The starting design was a 64-residue minibinder that laid two helices against a largely helical site on a TipAS antibiotic-recognition domain-containing protein from Methanobrevibacter.

Target sequence: MTEDGKKRYKKDTINRYGKKSFRKADKKLKKMSGPEWENYQANLNNIIQEIADSMDKNDYNSKKVQKLILKHFKLVGTLNPTNKESYIELANLYSEHDDLIVFFDNYNKGLANYLSKAMIYFATNNEN

Starting binder sequence: SKFSDDVIANAALTVATLKGLPVFEKEVKEKGLKKATEEMSKKNMETVLEVAIGIFDYLKEKLQ

The two are predicted to dock like this:
Amino acid sequence: MTEDGKKRYKKDTINRYGKKSFRKADKKLKKMSGPEWENYQANLNNIIQEIADSMDKNDYNSKKVQKLILKHFKLVGTLNPTNKESYIELANLYSEHDDLIVFFDNYNKGLANYLSKAMIYFATNNEN
Amino acid sequence: SKFSDDVIANAALTVATLKGLPVFEKEVKEKGLKKATEEMSKKNMETVLEVAIGIFDYLKEKLQ
């Protein structure tokens, strides 16, 4: 294997499987200031925590929770453009992947499933 | 079967973004607010994509 073949193989592997889906996010991150990035991180965490704090006393399809889901929808679309179909797909991923379930359930037991149901309800029952 | 790469990337970015918060808070405490914010934000943004790519690869492998 030539030196050029080795370099090309290594570069192609990195670029093919990871970077293409992150290209839009990379462009947006390069335009963000440090404070804007801080605010984005905090807002995303705060909205997930607010949903987790609401889940025990509110149905996932309630007016209160659906207002929170609208904010969540806008936030997860900030770096990756998101529409109703991809939001449903994301919701299903959250409830199907064990590591994502563990991650979200760390906020409150059952959050991954609750959040998934709330996201699907939003995407199928809202007129934008 | 399946989830598009863009959706898996969205999930990976979400997790990477949220996991970065504890590190950010520690830097603010250790280096003073203004200086730490500027330095940490640049490192965090560069690191978040590297972490997200790793999480993306892991999620794809497990979803088969």
């Amino acid at each position: 294997m030539t030196e050029d073949g080795k370099k090309r193989y290594k570069k192609d592997t990195i670029n093919r499987y990871g970077k293409k889906s992150f290209r839009k996010a990379d462009k947006k991150l390069k335009k963000m200031s440090g404070p804007e990035w801080e605010n984005y991180q905090a807002n995303l965490n705060n909205i997930i925590q607010e949903i987790a704090d609401s889940m025990d006393k509110n149905d996932y399809n309630s007016k209160k929770v659906q207002k929170l889901i609208l904010k969540h929808f806008k936030l997860v679309g900030t770096l990756n453009p998101t529409n109703k179909e991809s939001y449903i797909e994301l919701a299903n991923l959250y409830s199907e992947h064990d590591d994502l379930i563990v991650f979200f359930d760390n906020y409150n037991k059952g959050l991954a499933n609750y959040l998934s149901k709330a996201m699907i309800y939003f995407a199928t029952n809202n007129e934008n | 079967s399946k989830f598009s790469d863009d959706v898996i990337a969205n999930a990976a970015l979400t997790v990477a973004t949220l996991k970065g918060l504890p590190v950010f808070e520690k830097e603010v405490k250790e280096k003073g607010l203004k200086k730490a914010t500027e330095e940490m934000s640049k490192k965090n943004m560069e690191t978040v994509l590297e972490v997200a790519i790793g999480i993306f690869d892991y999620l794809k492998e497990k979803l088969q």

Near the binder's N-terminus, Phe3 and Val7 rested on the target helix bearing Glu89 and Leu93. Along binder helix 1, Asn10 hydrogen-bonded to the target, while Thr17 and Leu18 lay among target Trp37, Leu44 and Phe103. Helix 2 ran back past target Trp37, covered Phe22 and ended beside His97. All structures and binding outcomes described here were computed, not measured. Each design was built on the best so far, called the baseline, and compared with it.

## Design 1: A9W/F24Y

A9W/F24Y was predicted to make a looser binder than the baseline. Binder Tyr24 touched target Glu38, as phenylalanine had. Trp9 kept alanine's contacts with target Ser21 and Phe22, reached Ala25 and hydrogen-bonded to Asn80, but binder Asn10 lost its hydrogen bonds and Ala52 left target Phe22. The bulky indole may have displaced its neighbors.

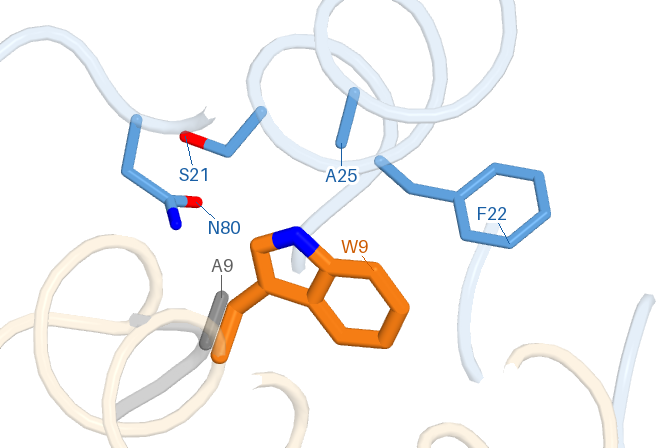
A9W is shown with the old side chain in gray, the new one in orange, and target Ser21, Phe22, Ala25 and Asn80 in blue. Here and below, any dashes link polar atoms that lie close in one sampled model; the text goes by what most predictions agree on, which may be fewer bonds.

## Design 2: M45R

When the binder took on M45R, predicted binding hardly changed, and the baseline stood. Binder Met45, in helix 2, had rested on target Trp37. Arginine kept that contact and hydrogen-bonded to the backbone of target Leu29, a gain perhaps offset by the loss of binder Asn10's bond to the target Val76 backbone.

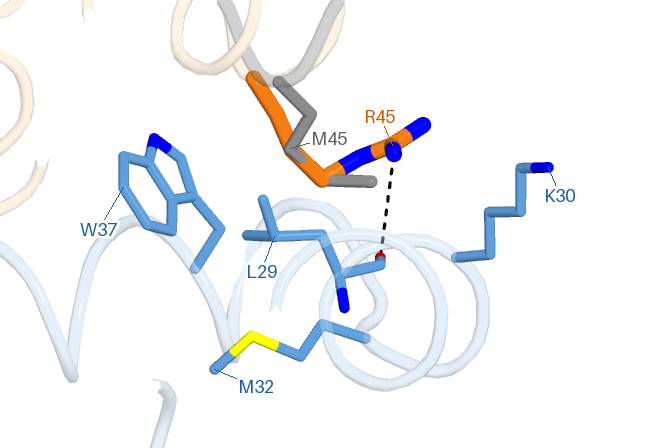
M45R is shown with target Leu29, Lys30, Met32 and Trp37.

## Design 3: F3S/D5Q/L21T/L63M

The F3S/D5Q/L21T/L63M substitutions sharply reduced predicted affinity. The variant could not be placed reliably, so its contacts were unknown. Serine removed the ring that had covered target Glu89, Asn92, Leu93 and Glu96, and threonine shortened a side chain beside target Gln41 and Asn45. Lost packing was a plausible cause, though no substitution could be singled out.

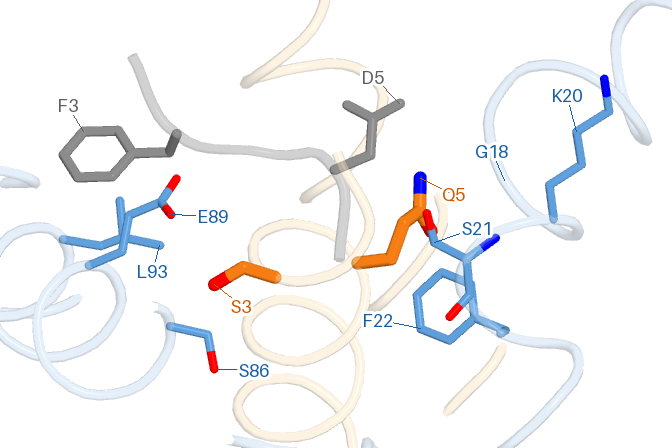
F3S and D5Q are overlaid on the earlier design's pose, near target Ser21, Glu89 and Leu93.

## Design 4: K35E/S41A/M45R/G54E

Carrying K35E/S41A/M45R/G54E, the binder was expected to attach more firmly, and this design became the baseline. Ala41 stayed against target Gly34 without serine's hydrogen bond, and Arg45 traded target Trp37 for Leu29. Binder positions 35 and 54 had no lasting contact before or after. Since M45R alone had been neutral, the other changes probably contributed, perhaps through altered charge or alanine's preference for helices; the contacts did not explain the gain.

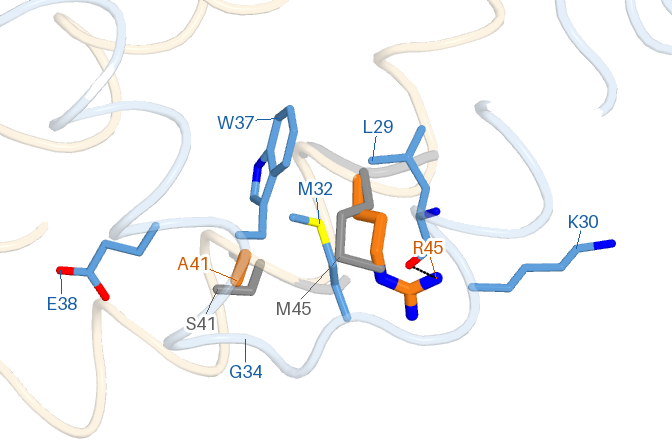
M45R and S41A are shown with target Leu29, Gly34 and Trp37.

## Design 5: F3H/D5T/R45S/E54R

F3H/D5T/R45S/E54R strongly disfavored modelled binding. Binder Phe3 had lain across target Glu89, Asn92 and Leu93, whereas the more polar histidine only grazed Glu89 and Glu96. Binder Lys2 also lost its salt bridge to target Glu96, and binder Asp6 its hydrogen bond to target Ser21. New contacts from Thr5 to target Tyr17 and Ser45 to target Trp37 apparently could not compensate.

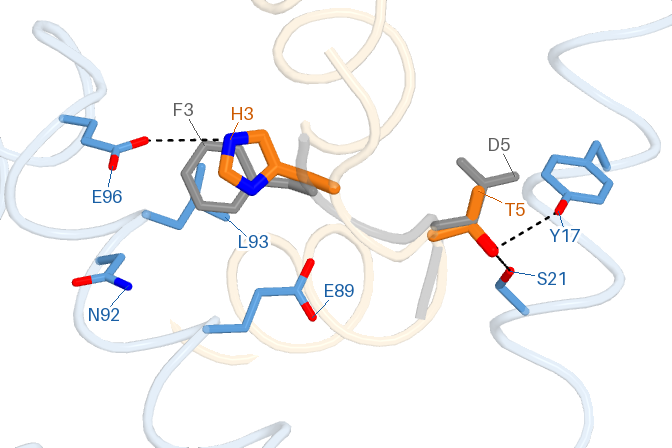
F3H and D5T are shown with target Tyr17, Glu89, Leu93 and Glu96.

## Design 6: A9S/L21E/F56Q/L63F

A9S/L21E/F56Q/L63F was predicted to give a much looser binder. Ser9 hydrogen-bonded to target Ser21, and Gln56 and Phe63 kept their predecessors' partners. Glu21, however, lost leucine's contact with target Asn45, and binder Phe24 left target Glu38. Replacing nonpolar side chains with polar ones at binder positions 21 and 56 may have made burial more costly.

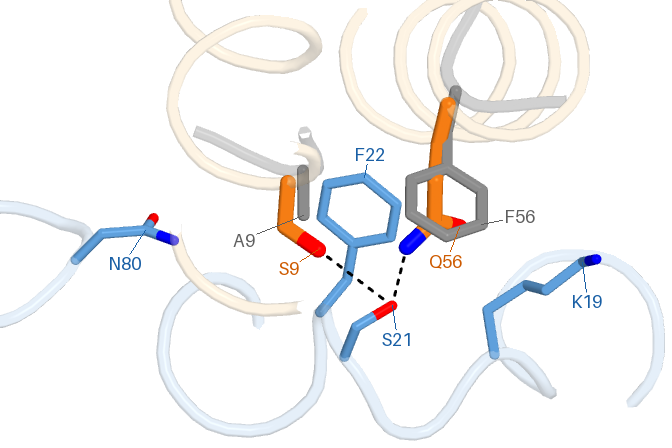
A9S and F56Q are shown with target Lys19, Ser21, Phe22 and Asn80.

## Design 7: N10M/L21F

Taking on N10M/L21F left computed binding about the same, and the pair was not kept. In helix 1, Met10 retained asparagine's contacts with target Asn80 and Leu90 and added Thr82, while Phe21 extended from target Asn45 to Gln41 and Ala42. Both sites seemed to accept larger nonpolar groups, although opposing effects could have cancelled.

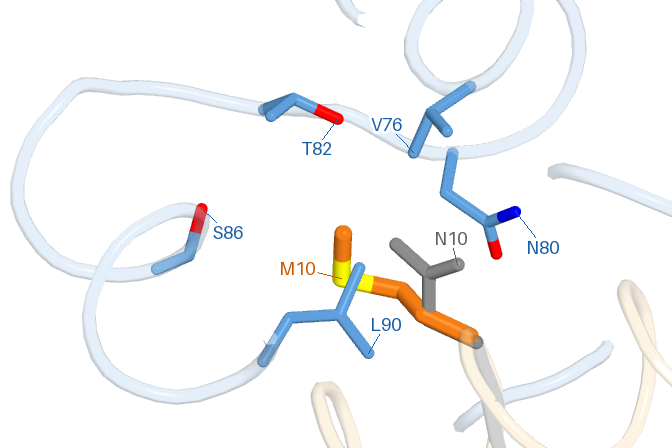
N10M is shown with target Val76, Asn80, Thr82 and Leu90.

## Design 8: S4R

The S4R substitution reduced predicted affinity. Binder Ser4, just before helix 1, had hydrogen-bonded to target Glu89 through both backbone and side chain; arginine found no stable partner. Binder Phe3 slid from target Asn92 and Leu93 toward Glu85 and Ser86, and binder Lys2 lost its salt bridge. The small hydroxyl probably helped hold this loop in register.

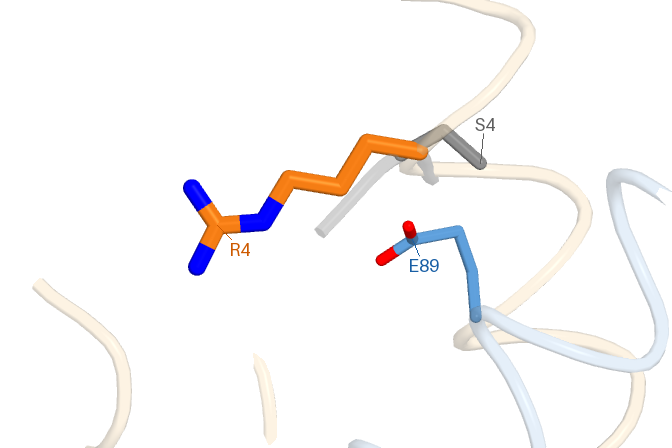
S4R is shown with target Glu89.

## Design 9: T17G/T37S

With T17G/T37S, the binder was expected to attach less firmly. Binder Thr17 had nestled among target Trp37, Tyr40, Gln41 and Leu44, but glycine kept only the backbone hydrogen bond to Gln41. In the binder's connecting loop, Ser37 lost threonine's contact with target Pro35. Both changes removed packing surface, and glycine may also have destabilized helix 1.

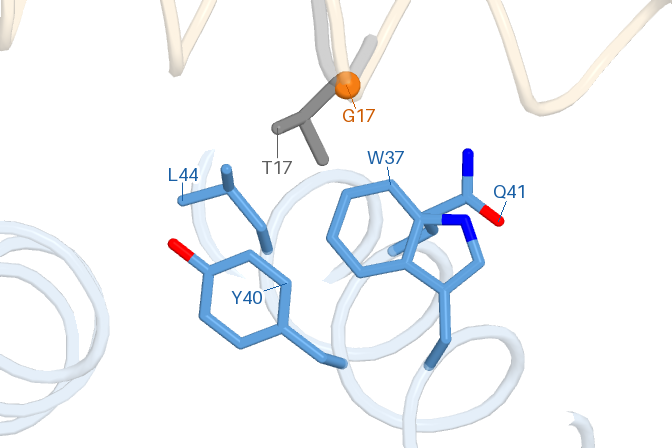
T17G is shown with target Trp37, Tyr40, Gln41 and Leu44.

## Design 10: A11D/D57P

A11D/D57P heavily disfavored predicted binding, and no dependable arrangement of the complex emerged. Binder Ala11 had sat lightly against target Leu90, Leu93, Tyr94 and Leu100, a hydrophobic setting ill suited to a carboxylate. Binder Asp57 had made no persistent contact, but proline lacks the amide hydrogen a helix needs and could have distorted helix 2. Either change might have been responsible.

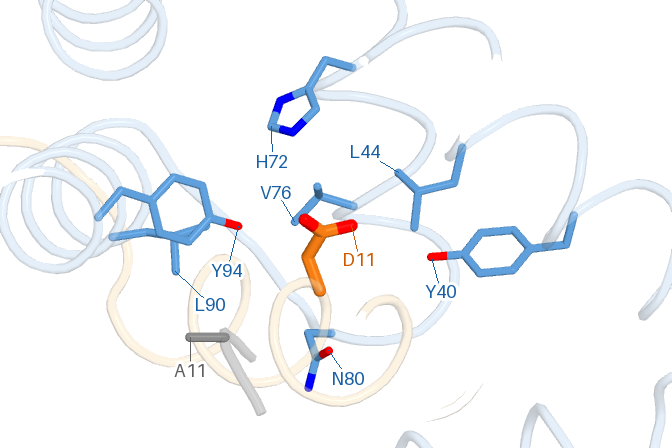
A11D is overlaid on the earlier design's pose, near target Val76, Leu90 and Tyr94.

## Design 11: F3N/V7Q/R45K/V48F

F3N/V7Q/R45K/V48F was computed to make a far looser binder. In helix 2, Lys45 added a hydrogen bond to the target Met32 backbone, and Phe48 reached beyond target Trp37 to Leu29 and Leu79. Yet Asn3 retained only target Leu93, Gln7 lost target Leu90, and binder Lys2 and Ser4 lost polar links. Damage to the N-terminal patch seemingly outweighed the added contacts.

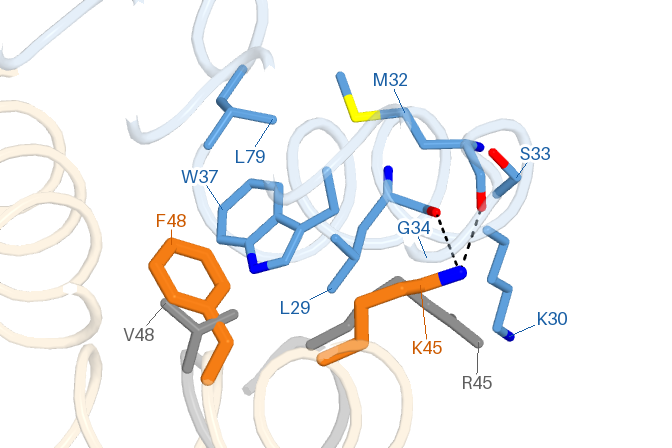
R45K and V48F are shown with target Leu29, Met32, Trp37 and Leu79.

## Design 12: R45D

Introducing R45D brought essentially no change in predicted binding, so arginine stayed. Aspartate gave up the packing and hydrogen bond at target Leu29 and found no regular partner. That even a charge reversal was tolerated suggested that arginine's contacts brought little net benefit.

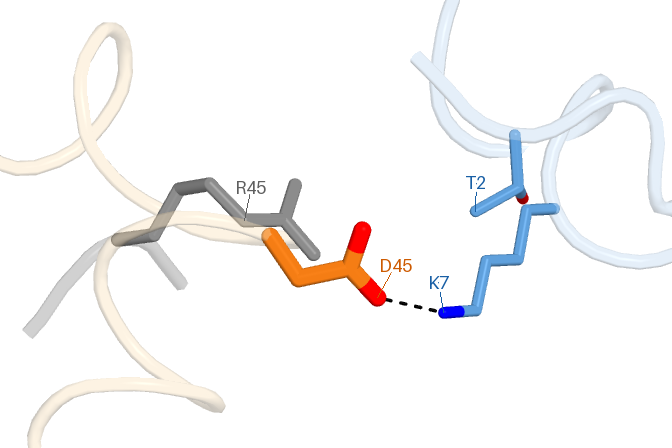
R45D is shown with the old binder overlaid on the new pose, alongside target Thr2 and Lys7.

## Design 13: T17Q/T37Y/R45N/D57Y

The T17Q/T37Y/R45N/D57Y substitutions greatly reduced modelled affinity. Tyr37 still met target Pro35, Asn45 still bonded to target Leu29, and Tyr57 newly reached target Ile14, Tyr17 and Gly18. However, Gln17 lost threonine's packing against target Gln41 and Leu44, while binder Leu13 and Leu18 parted from target Leu79 and Ile48, respectively. The longer glutamine may have disturbed the seating of helix 1.

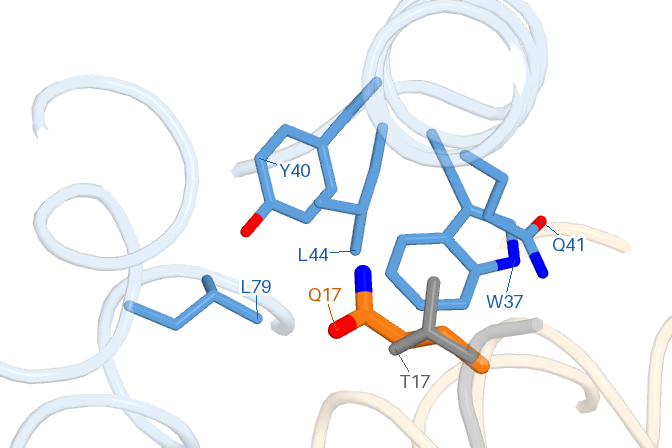
T17Q is shown with target Trp37, Tyr40, Gln41, Leu44 and Leu79.

## Design 14: S4T/D5Y/A9I/D57P

Bearing S4T/D5Y/A9I/D57P, the binder was expected to hold much less firmly. Thr4 kept serine's side-chain bond to target Glu89 but not the backbone one, and Tyr5 met target Tyr17. Ile9 lost target Ser21, and binder Ala52 left target Phe22, as it had with Trp9, hinting at crowding. Pro57 touched target Tyr9 and Thr13 but may have bent helix 2.

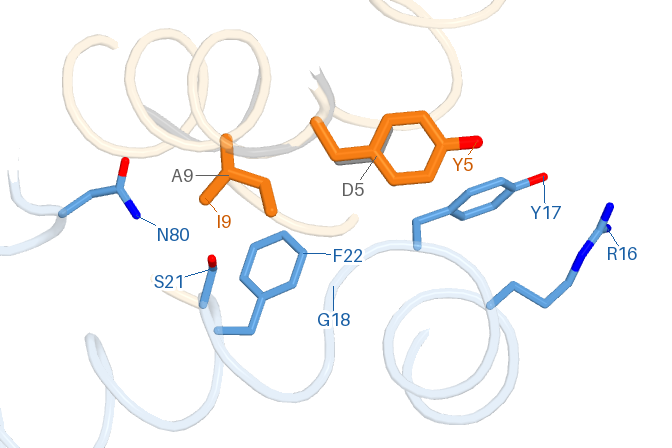
A9I and D5Y are shown with target Tyr17, Ser21, Phe22 and Asn80.

## Design 15: R45K

R45K had a roughly neutral influence on predicted binding, leaving the baseline in place. Lysine, also long and positively charged, preserved the hydrogen bond to the target Leu29 backbone while its packing moved to Met32, Ser33 and Trp37. The two side chains appeared interchangeable here.

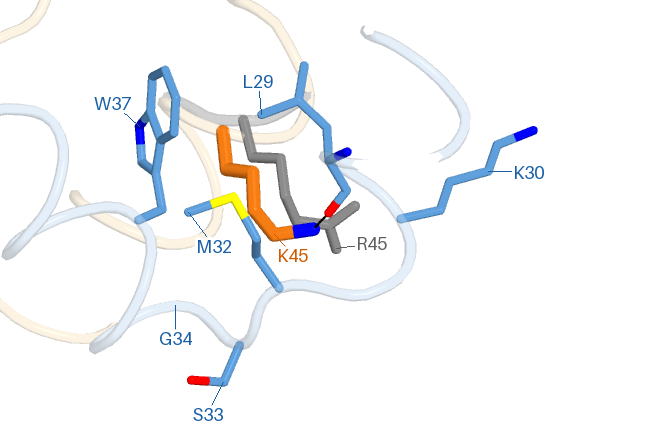
R45K is shown with target Leu29, Met32, Ser33 and Trp37.

## Design 16: R45M

R45M was predicted to make a tighter binder and was carried into the baseline. The restored methionine gave up arginine's hydrogen bond but lay against both target Leu29 and Trp37, and binder Glu38 gained a bond to the target Gly34 backbone. An uncharged chain may have been easier to bury there. Because the reverse swap had been neutral in the starting design, the benefit seemed to depend on the surrounding sequence.

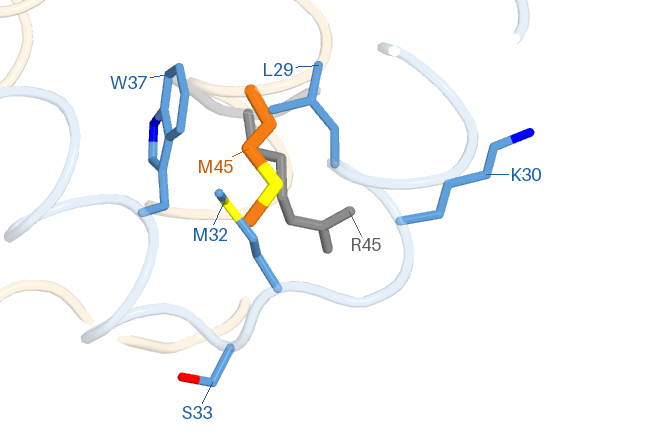
R45M is shown with target Leu29, Lys30, Met32 and Trp37.

## Design 17: L18Y/F56V

When the binder took on L18Y/F56V, the predicted result was a large loss of binding. Tyr18 kept target Asn45 and Phe103 but exchanged Leu44 for Tyr107, and neighboring binder Thr17 and Lys19 lost contacts. The smaller Val56 still touched target Phe22 and added Gly18. Tyrosine may have fitted leucine's site poorly, and valine could not reproduce ring-to-ring packing; the effects were not separated.

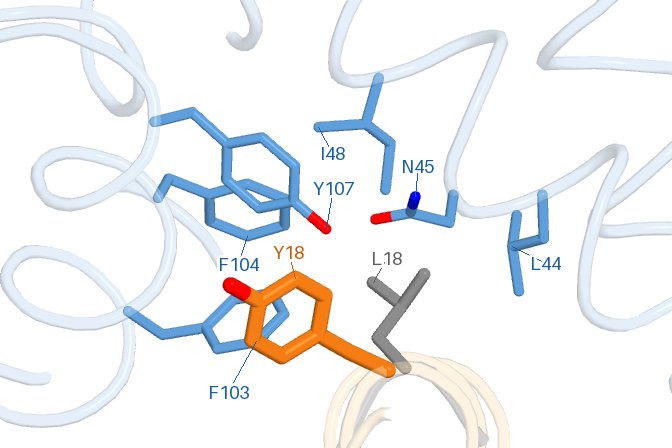
L18Y is shown with target Leu44, Asn45, Phe103 and Tyr107.

## Design 18: A36P/M45K

The A36P/M45K substitutions enhanced predicted affinity, and both were kept. In the connecting loop, Pro36 replaced alanine's backbone hydrogen bond to target Glu38 with packing against Gly34, Pro35 and Glu38. Lys45 retained methionine's contacts and hydrogen-bonded to the backbones of target Leu29 and Met32. Proline may have stiffened the loop in a useful shape, particularly as lysine had earlier only matched arginine, but it was never tested alone.

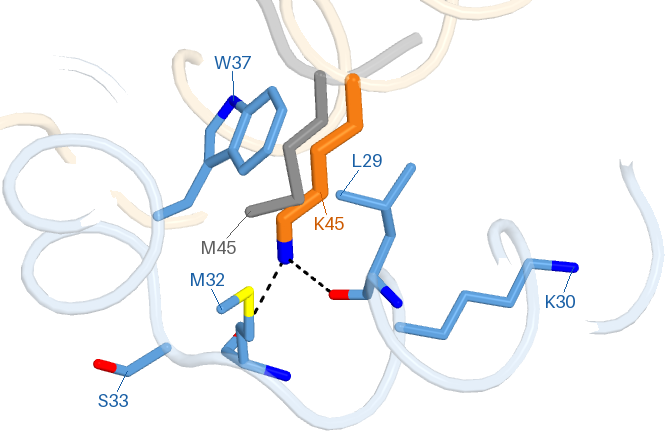
M45K is shown with target Leu29, Met32, Ser33 and Trp37.

## The final design and the target's preferences

Design 18 was the best overall. It differed from the start by K35E/A36P/S41A/M45K/G54E and was predicted to bind far better.

Final binder sequence: SKFSDDVIANAALTVATLKGLPVFEKEVKEKGLKEPTEEMAKKNKETVLEVAIEIFDYLKEKLQ

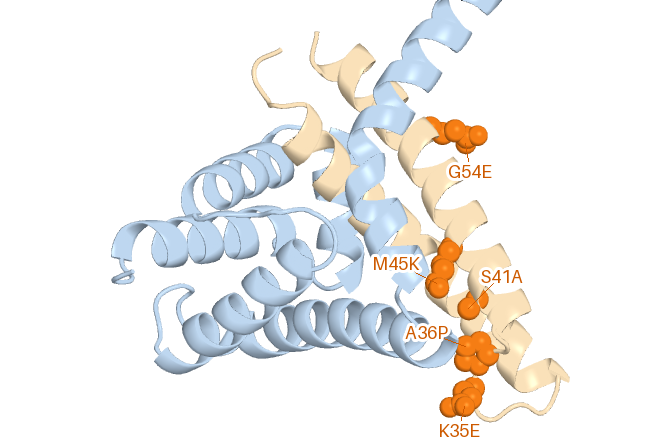
The final complex is shown with the target in pale blue, the binder in pale orange and the side chains that differ from the start as orange spheres.

The predictions favored keeping the original nonpolar contacts, although much of the evidence came from combined substitutions. At the binder's N-terminus, this meant aromatic Phe3 and nonpolar Val7 against the target's Glu89 to Leu93 stretch, with a small hydrogen-bonding Ser4. In helix 1, it meant small residues at positions 9 and 11, compact Thr17 by target Gln41, and aliphatic Leu18 between target Leu44 and Phe103. In helix 2, it meant covering target Phe22 with nonpolar side chains, including aromatic Phe56.

Predicted gains came in designs altered around the binder's connecting loop and early helix 2, facing target Leu29 through Glu38. Binder position 45 was tolerant, with the best designs placing a long, flexible chain against target Leu29 and Trp37. The changes to avoid, by these predictions, were polar replacements at nonpolar anchors, added bulk at snug sites, charge against target Leu90 and Tyr94, and glycine or proline within the helices.